# Side chains at the interface between a nanobody and YahA

The target was the protein YahA, or possibly one domain of it, with this sequence: MTTKEEQKQIAVTILAQLGGRRFMAMTGSKNMLYDANWLRMDLAKNKSGANQLRITLQDNDTYKMEFYRFTLNRKTFDYKITEKANFEGIYADQLQSIFTEVTGMYTSL

Its binding site lay mostly on strands, with a few neighboring loop residues. The binder was a 123-residue nanobody (VHH), which began with this sequence: QLQLQESGPGLVKPSETLSLTCTVSGGSISFGDYIWSWIRQPPGKGLEWIGHIEHNGTTDYNPSLENRVTISVDTSKNQFSLKLSSVTAADTAVYYCARNALELRSWVTSSYRGQGTLVTVSS

This is the structural model for those sequences.
């Protein structure tokens, strides 16, 4: 449905609303990946136990934020995903505060 | 229906590179909720995870193999591949490709594995 350029623009916008390079430097978030209407990132160790965050732009122009832990079970070689926090109906100016509330990490000085 | 089919030479000489391709049909490799994996089972032994790749090229490898392993994806051919360099008899195994899916709505994963292909390392 959306073009690759449109998907990239959604992801760039989400990252900018989080604080861009300052956000990444402050929180240690990395490995930005995008598809369709979402941005995913790897999280540094934080109080929630989540190691990934996905932020999805919904049709009503609000965000969904999903904090989860994604791991490989080395004994069974099966992947496991565990929900840590989930928010819907989020506006752009709430992204930073919710990130801090869940992870305990500040997004700006 | 989703199908994963391993292909490549069944016999590889020691010190050479083992090269396999997984062809995906009945589904798209470009979908971002999927993880594309290689695993193997040496004769008489348990499964060993080799590594995985996501459609954007992000990889993770078994630390015991990471110096010899390359996994790549070709979205235009709907394929992903494994190269394992400097092989020895210890690399003889049935090799499988697999798709792992993340279902965030229900917080579960699922797995789909190919039929497997035997690769023998022998002079």
């Amino acid at each position: 449905m959306t073009t690759k350029e449109e998907q990239k623009q959604i992801a760039v916008t989400i990252l900018a609303q989080l604080g861009g390079r300052r956000f990444m430097a402050m929180t240690g978030s990395k490995n930005m990946l995008y598809d369709a209407n979402w941005l995913r990132m790897d999280l540094a160790k934080n109080k929630s136990g989540a190691n990934q965050l996905r932020i999805t732009l919904q049709d009503n122009d609000t965000y969904k934020m999903e904090f989860y832990r994604f791991t490989l079970n080395r004994k069974t070689f099966d992947y496991k995903i565990t929900e840590k926090a989930n928010f819907e109906g989020i506006y752009a100016d709430q992204l930073q505060s919710i990130f801090t509330e869940v992870t305990g990490m500040y997004t700006s000085l | 229906q989703l199908q994963l089919q391993e292909s490549g030479p069944g016999l590889v000489k020691p010190s050479e590179t083992l090269s396999l391709t997984c062809t995906v049909s009945g589904g798209s490799i470009s979908f971002g909720d999927y993880i594309w994996s290689w695993i193997r089972q040496p004769p008489g032994k348990g499964l060993e995870w080799i590594g995985h790749i996501e459609h954007n090229g992000t990889t993770d490898y078994n630390p015991s193999l990471e110096n010899r392993v390359t996994i790549s994806v070709d979205t235009s051919k709907n394929q992903f591949s494994l190269k394992l360099s400097s092989v020895t008899a210890a690399d003889t195994a049935v090799y499988y490709c697999a798709r792992n899916a993340l279902e965030l709505r229900s917080w579960v994963t699922s797995s789909y594995r190919g039929q497997g292909t035997l690769v023998t390392v022998s002079s």

Residues are numbered sequentially along each chain, without an antibody numbering scheme. The target site combined aromatic side chains (Tyr68, Phe70, Phe77, Tyr79), aliphatic ones (Leu33, Leu72, Ile81) and charged ones (Asp35, Arg40, Arg54, Glu66, Glu83). The nanobody met them with its three binding loops, CDR1 to CDR3, and part of its framework.

Each variant was made from the best design so far. All structures and effects on binding came from computation rather than experiment.

## CDR2 beside target Leu33

The first variant combined His55Val in CDR2 with Glu103Asp in CDR3. His55 had rested against target Leu33, while Glu103 had no steady partner on the target. Predicted affinity was much higher, and both changes were carried forward. Val55 only grazed Leu33, and Asp103 made no lasting contact either. The contacts did not explain the gain, and neither change could be credited alone.

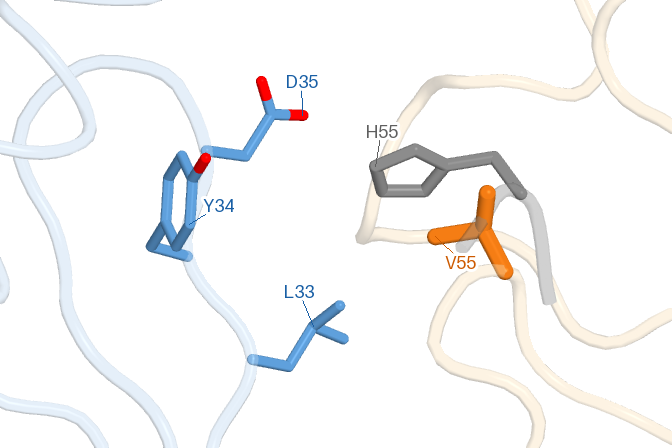
His55Val beside target Leu33, Tyr34 and Asp35, with the old side chain in gray, the new one in orange and target residues in blue. Each close-up shows one of several predicted models, with close polar atoms joined by dashes; the text goes by what most predictions agree on, which may be fewer bonds.

## Around target Tyr79

Ser37Leu in CDR1 was paired with Asn100Ser in CDR3. Ser37 had touched target Phe77 and hydrogen-bonded to target Tyr79, against which Asn100 also lay. The pair gave much lower predicted affinity and was set aside. Both new side chains contacted Tyr79, but leucine has no hydroxyl, and the hydrogen bond was gone. That loss was a plausible cause, although this variant could not separate the changes.

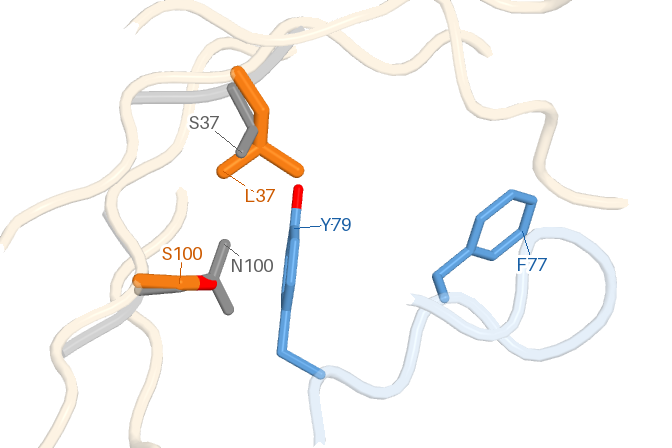
Ser37Leu and Asn100Ser with target Phe77 and Tyr79.

His52Val replaced a CDR2 histidine that both leaned on target Tyr79 and hydrogen-bonded to it. Predicted affinity was lower, so histidine stayed. Valine scarcely reached the tyrosine, and the hydrogen bond from binder Ser37 disappeared too. The histidine probably helped hold Tyr79 in position for both partners.

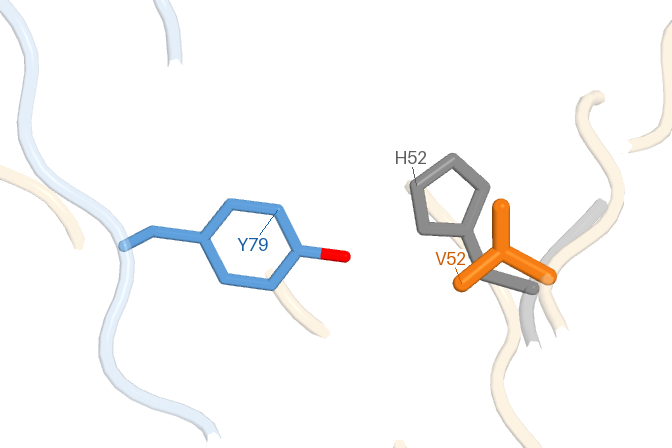
His52Val next to target Tyr79.

The next variant joined Ile35Leu in CDR1 to Val108Trp in CDR3. Ile35 had nestled against target Phe70 and Tyr79, whereas Val108 only brushed target Ile81. Predicted affinity was far lower, and the variant was dropped. It could not be placed reliably on the target, so its contacts were unknown. Either leucine's different branching or tryptophan's bulk might have spoiled the fit.

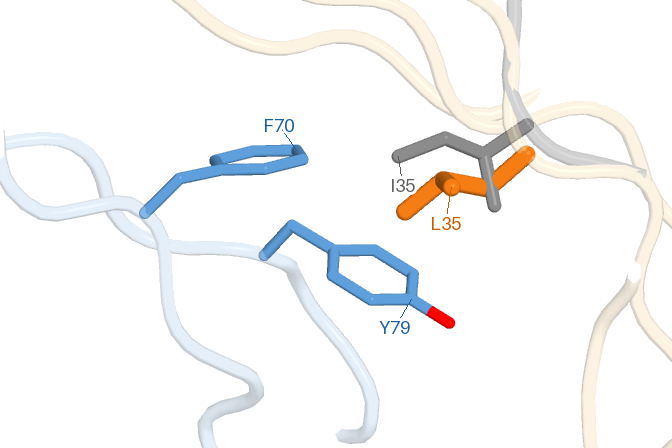
Ile35Leu with target Phe70 and Tyr79.

## The loops facing target Asp35 and Tyr79

Gly32Asp added an acidic side chain to a CDR1 residue whose backbone hydrogen-bonded to target Asp35. The result was a much lower predicted affinity, and glycine was retained. The backbone bond survived, but the new carboxylate sat close to that of Asp35, making repulsion between like charges the likely cost.

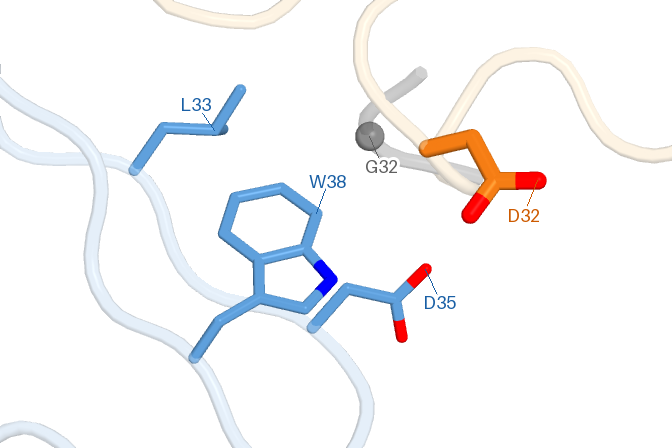
Gly32Asp near target Leu33, Asp35 and Trp38.

Asn100Tyr and Val108Tyr put two aromatic rings into CDR3, where Asn100 had contacted target Tyr79 and Val108 had skimmed target Ile81. This variant had lower predicted affinity and was not kept. The tyrosines made much the same contacts as their predecessors. Elsewhere, binder Asp33 gained a salt bridge to target Arg40, while binder Ile39 parted from target Phe77. The added bulk may have shifted the interface without improving its packing.

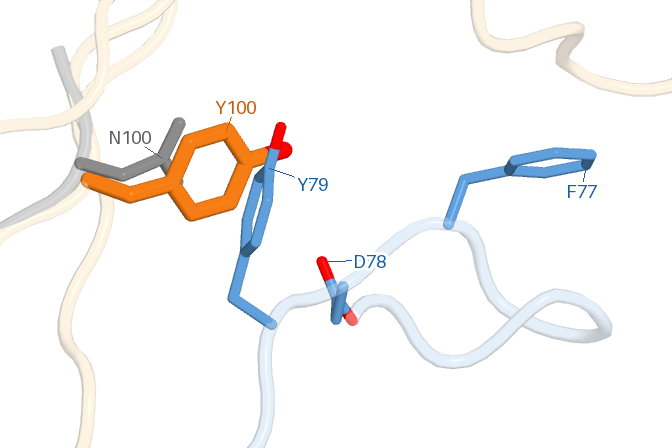
Asn100Tyr beside target Phe77, Asp78 and Tyr79.

Phe31Asn exchanged a CDR1 ring that hardly touched target Asp35 for a small polar amide. Predicted affinity was higher, and this became the best design so far. The asparagine's contact with Asp35 was just as faint, and binder Ile39 lost touch with target Phe77, so the contacts offered no explanation. A polar residue may simply have suited a position with so little to pack against.

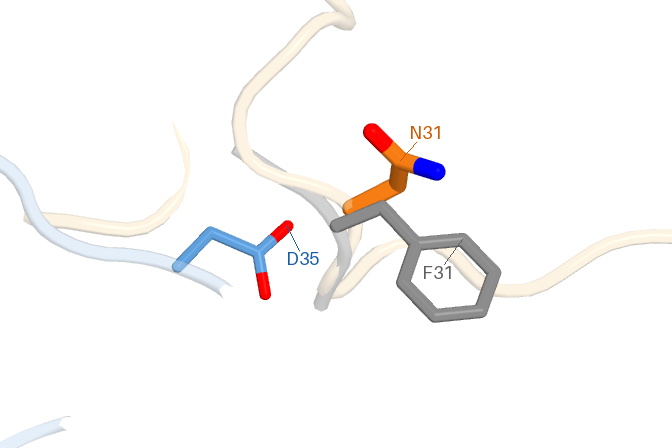
Phe31Asn near target Asp35.

Asn56Met altered a CDR2 residue that lay against target Leu33 and hydrogen-bonded to the backbone of target Met32. Predicted affinity was essentially unchanged, and asparagine remained. Methionine gave up the hydrogen bond but contacted both Leu33 and target Asp35, while binder Ile39 returned to target Phe77. The extra packing seemed to offset the lost bond.

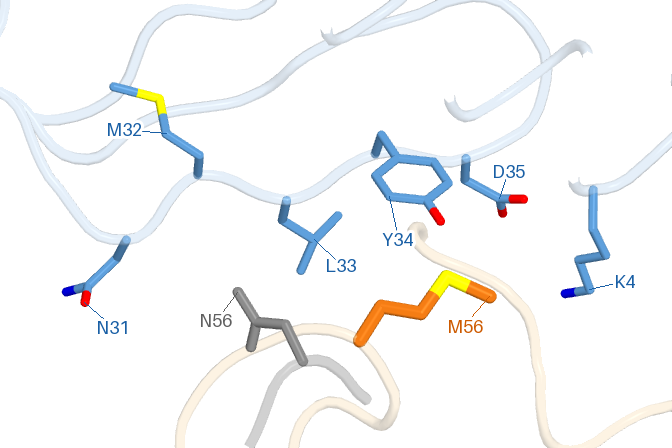
Asn56Met with target Lys4 and the stretch from Asn31 to Asp35.

## CDR3 along target Ile81, and the neighboring loops

Asn56Tyr was combined with Trp107Asn. Asn56 had engaged target Met32 and Leu33. Trp107, in CDR3, had spread across target Tyr68, Ile81, Thr82 and Glu83, hydrogen-bonding to the glutamate. Predicted affinity came out far lower, and neither change was kept. Tyr56 lay against target Lys4 instead, Asn107 retained only Ile81, and binder Trp49 lost its hydrogen bond to target Tyr79. Both altered positions had given up partners, so either could have contributed.

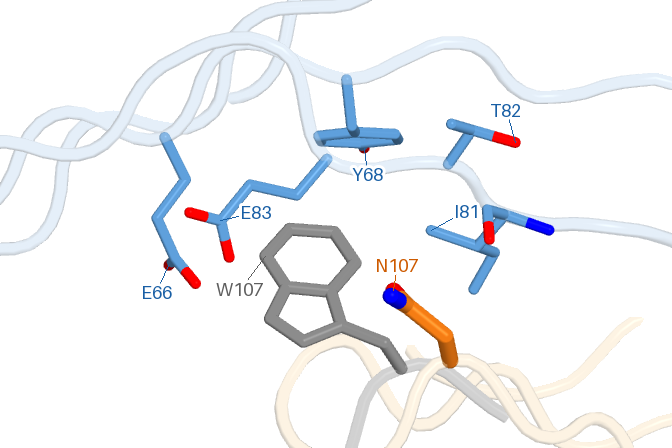
Trp107Asn with target Glu66, Tyr68, Ile81, Thr82 and Glu83.

In CDR1, Gly32Phe and Ser37Asp replaced the residues that hydrogen-bonded to target Asp35 and Tyr79, respectively. Much lower predicted affinity ruled this pair out. Phe32 contacted target Leu33, Asp35 and Trp38 but lacked the backbone bond, while Asp37 still bonded to Tyr79 and pressed against it and target Phe77. Binder Trp49 and Asn56 also lost hydrogen bonds. The new packing may have been outweighed by these losses, or by the cost of placing a charge among aromatic rings.

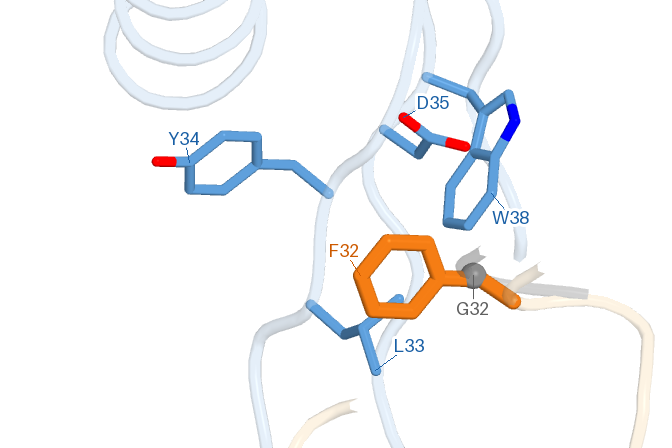
Gly32Phe with target Leu33, Tyr34, Asp35 and Trp38.

Another variant carried Asn31Leu and Thr109Lys. Binder Asn31 had only grazed target Asp35. Thr109, in CDR3, had hydrogen-bonded to the backbone of target Tyr79 and fitted against that residue, Lys80 and Ile81. Predicted affinity was much lower, and the variant was discarded. Leu31 stayed marginal, while Lys109 made only a glancing contact with target Asp78. Binder Trp49 and Asn56 again lost hydrogen bonds. The contacts suggested a poor fit for the long lysine, though its effect was not isolated.

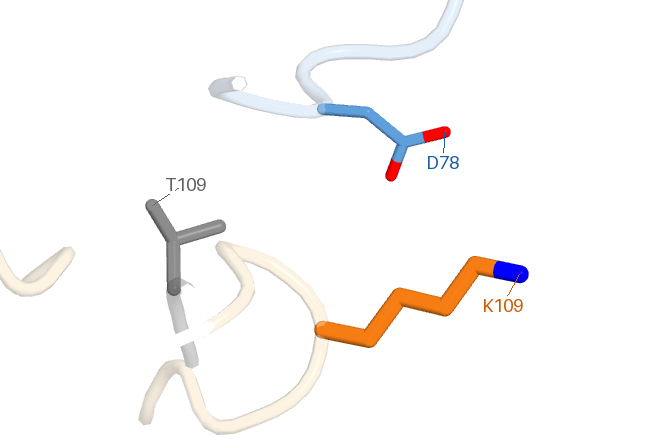
Thr109Lys near target Asp78, with the old binder laid onto the new pose.

Trp107Pro and Thr109Tyr together changed two CDR3 residues that covered the target strand from Tyr79 to Glu83. This combination had far lower predicted affinity and was left behind. No trustworthy binding arrangement emerged. Proline restricts the backbone and offers much less surface than tryptophan, while tyrosine needs more room than threonine, so either could have unsettled the loop.

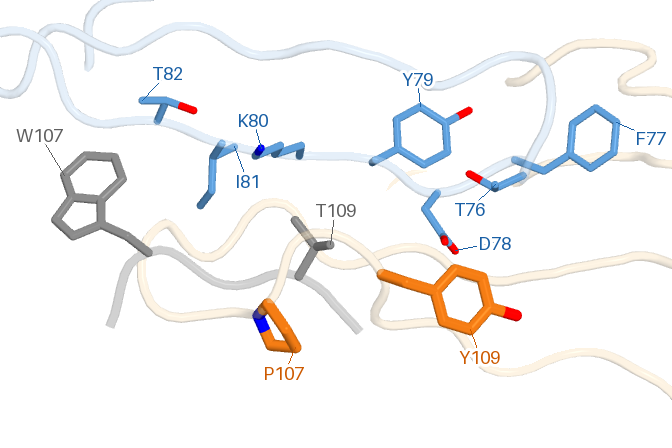
Trp107Pro and Thr109Tyr beside target Thr76 to Thr82, with the variant laid onto the earlier design's pose.

Leu104Tyr enlarged a CDR3 side chain that sat against target Arg54, Glu66 and Tyr68. Predicted affinity was much lower, so leucine was kept. Tyrosine contacted target Arg54, Tyr68 and Ile81 and hydrogen-bonded to Tyr68, but no longer met Glu66. Binder Leu102 also lost target Ile81, and binder Trp107 lost target Thr82. The ring probably disturbed its neighbors more than a new hydrogen bond could repay.

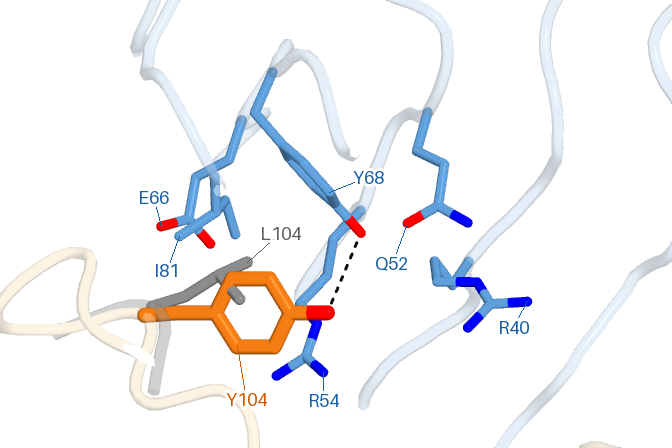
Leu104Tyr among target Arg54, Glu66, Tyr68 and Ile81.

Trp107Gly removed the side chain that spanned target Tyr68 and Ile81 to Glu83. With glycine, predicted affinity was lower, and the change was not adopted. Gly107 barely reached Ile81, and the hydrogen bond to Glu83 was gone. Binder Asn56 gained a bond to the backbone of target Asn31, and binder Leu104 reached Ile81, but these adjustments apparently could not replace the broad indole ring.

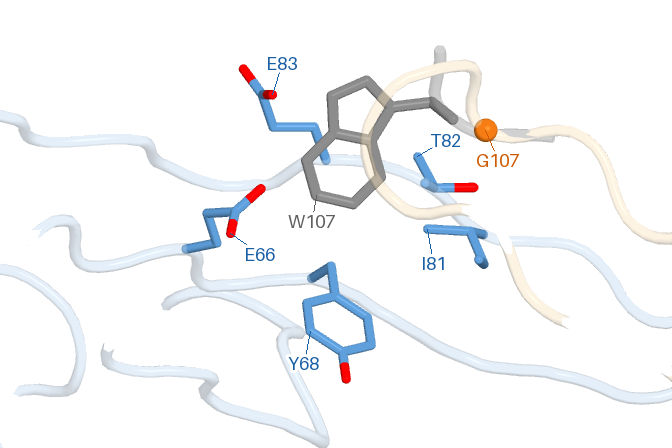
Trp107Gly with target Tyr68, Ile81, Thr82 and Glu83.

## CDR3 between target Phe77 and Tyr68

Asn100Ser, this time alone, shortened a side chain resting on target Tyr79. Predicted affinity was higher, making this the best design so far. Serine kept the Tyr79 contact, and binder Ser37, Ile39 and Ala98 all came against target Phe77, although binder Trp49 lost its hydrogen bond to Tyr79. The smaller residue may have let the surfaces settle closer. The result also pointed to Ser37Leu as the likely liability in the earlier pair, though the background had since changed at position 31.

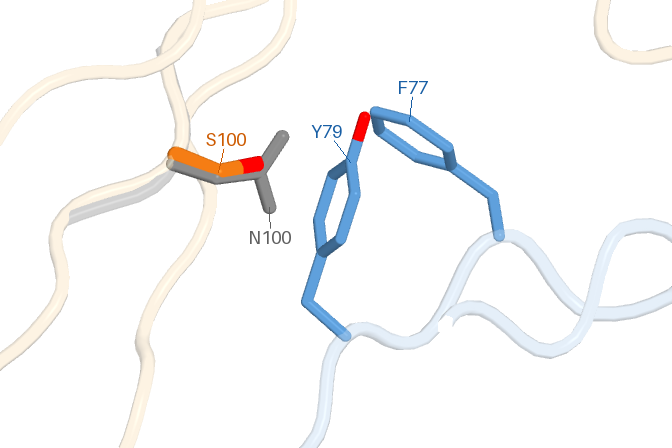
Asn100Ser beside target Phe77 and Tyr79.

Leu104Glu introduced a negative charge where leucine had touched target Arg54, Glu66 and Tyr68. Its predicted affinity was far lower, and leucine stayed. The complex could not be modelled with confidence, leaving no contacts to interpret. Glutamate might in principle have paired with Arg54, but repulsion from Glu66 and the loss of nonpolar surface may have mattered more.

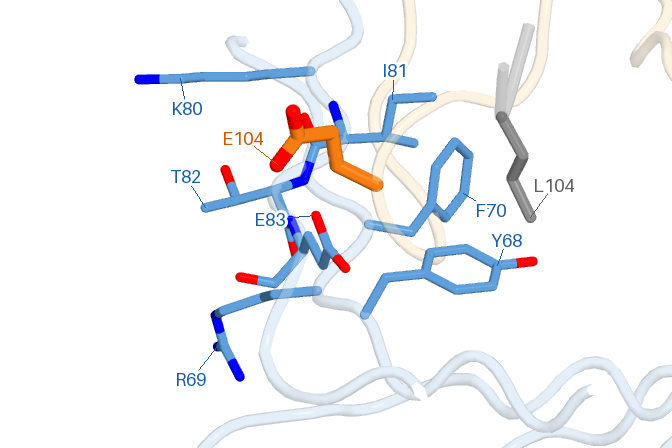
Leu104Glu with target Tyr68 to Phe70 and Lys80 to Glu83, the variant laid onto the earlier design's pose.

Ile35Val and Trp107Tyr each substituted a smaller residue of the same class. Ile35 had contacted target Phe70 and Tyr79, and Trp107 had covered target Tyr68 and Ile81 to Glu83. Predicted affinity was much lower, and the pair was rejected. Val35 kept both partners. Tyr107 held on to Ile81 and Glu83 but lost Tyr68, Thr82 and the hydrogen bond. Reduced coverage there was a possible cause, as was looser packing by valine.

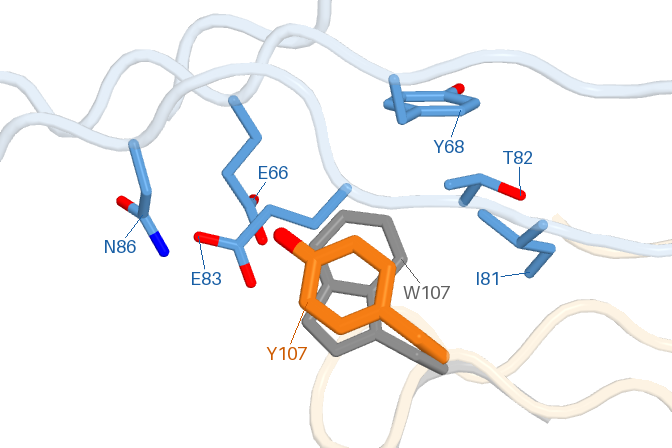
Trp107Tyr near target Tyr68, Ile81, Thr82 and Glu83.

Thr109Ser removed a methyl group from the residue that lay along target Tyr79, Lys80 and Ile81 and bonded to the Tyr79 backbone. The variant had much lower predicted affinity, so threonine was retained. Serine preserved the hydrogen bond and the Tyr79 contact but lost Lys80 and Ile81. This suggested that the position needed threonine's methyl group and that a hydroxyl alone was insufficient.

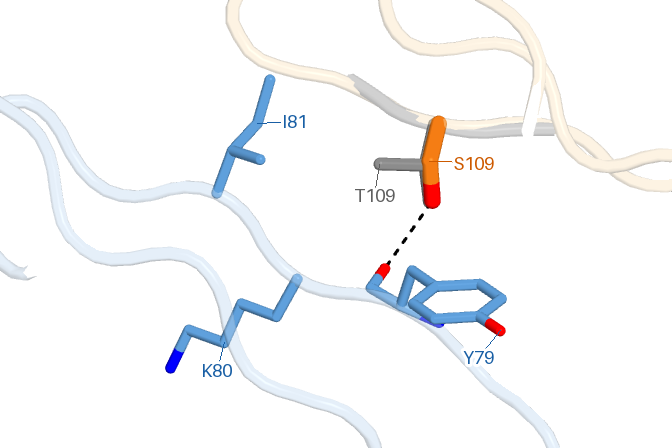
Thr109Ser with target Tyr79, Lys80 and Ile81.

## The interface as a whole

The best design overall carried Phe31Asn, His55Val, Asn100Ser and Glu103Asp. Its predicted affinity was much higher than that of the start, and its interface was modelled with confidence. Its sequence was: QLQLQESGPGLVKPSETLSLTCTVSGGSISNGDYIWSWIRQPPGKGLEWIGHIEVNGTTDYNPSLENRVTISVDTSKNQFSLKLSSVTAADTAVYYCARSALDLRSWVTSSYRGQGTLVTVSS

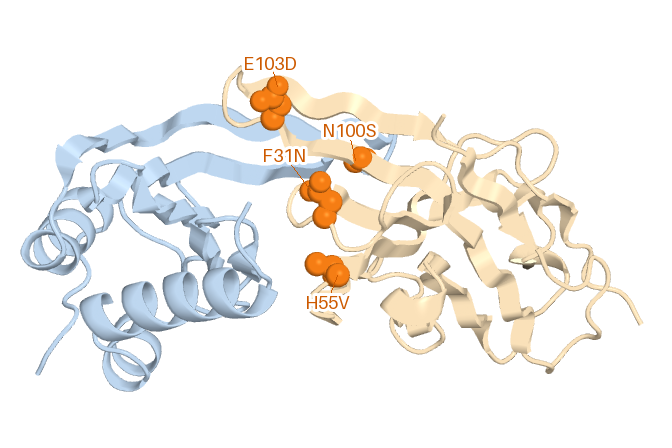
The whole final complex, with the target in pale blue, the binder in pale orange and side chains that differ from the start as orange spheres.

The predictions favored a close fit around target Tyr79 and Phe77. On the binder, this meant hydrogen-bonding side chains at Ser37 and His52, a small serine at position 100, and nonpolar packing from Ile35. Along the target strands, they favored the compact, uncharged Leu104, the broad ring of Trp107, and Thr109 with both its hydroxyl and its methyl group. Salt bridges from binder Asp33 and Glu54 to target Arg54 and Arg40, respectively, were present in the starting and final designs but were never tested directly.

Near target Leu33 and Asp35, the predictions preferred glycine at binder position 32 and asparagine over phenylalanine at 31, and accepted asparagine or methionine at 56. Val55 and Asp103 were favored as a pair. The changes to avoid were an acid facing target Asp35, an acid or a bulky ring at position 104, a trimmed side chain at 52, 107 or 109, and probably leucine at 37. Extra contacts from a larger side chain did not by themselves bring higher predicted affinity.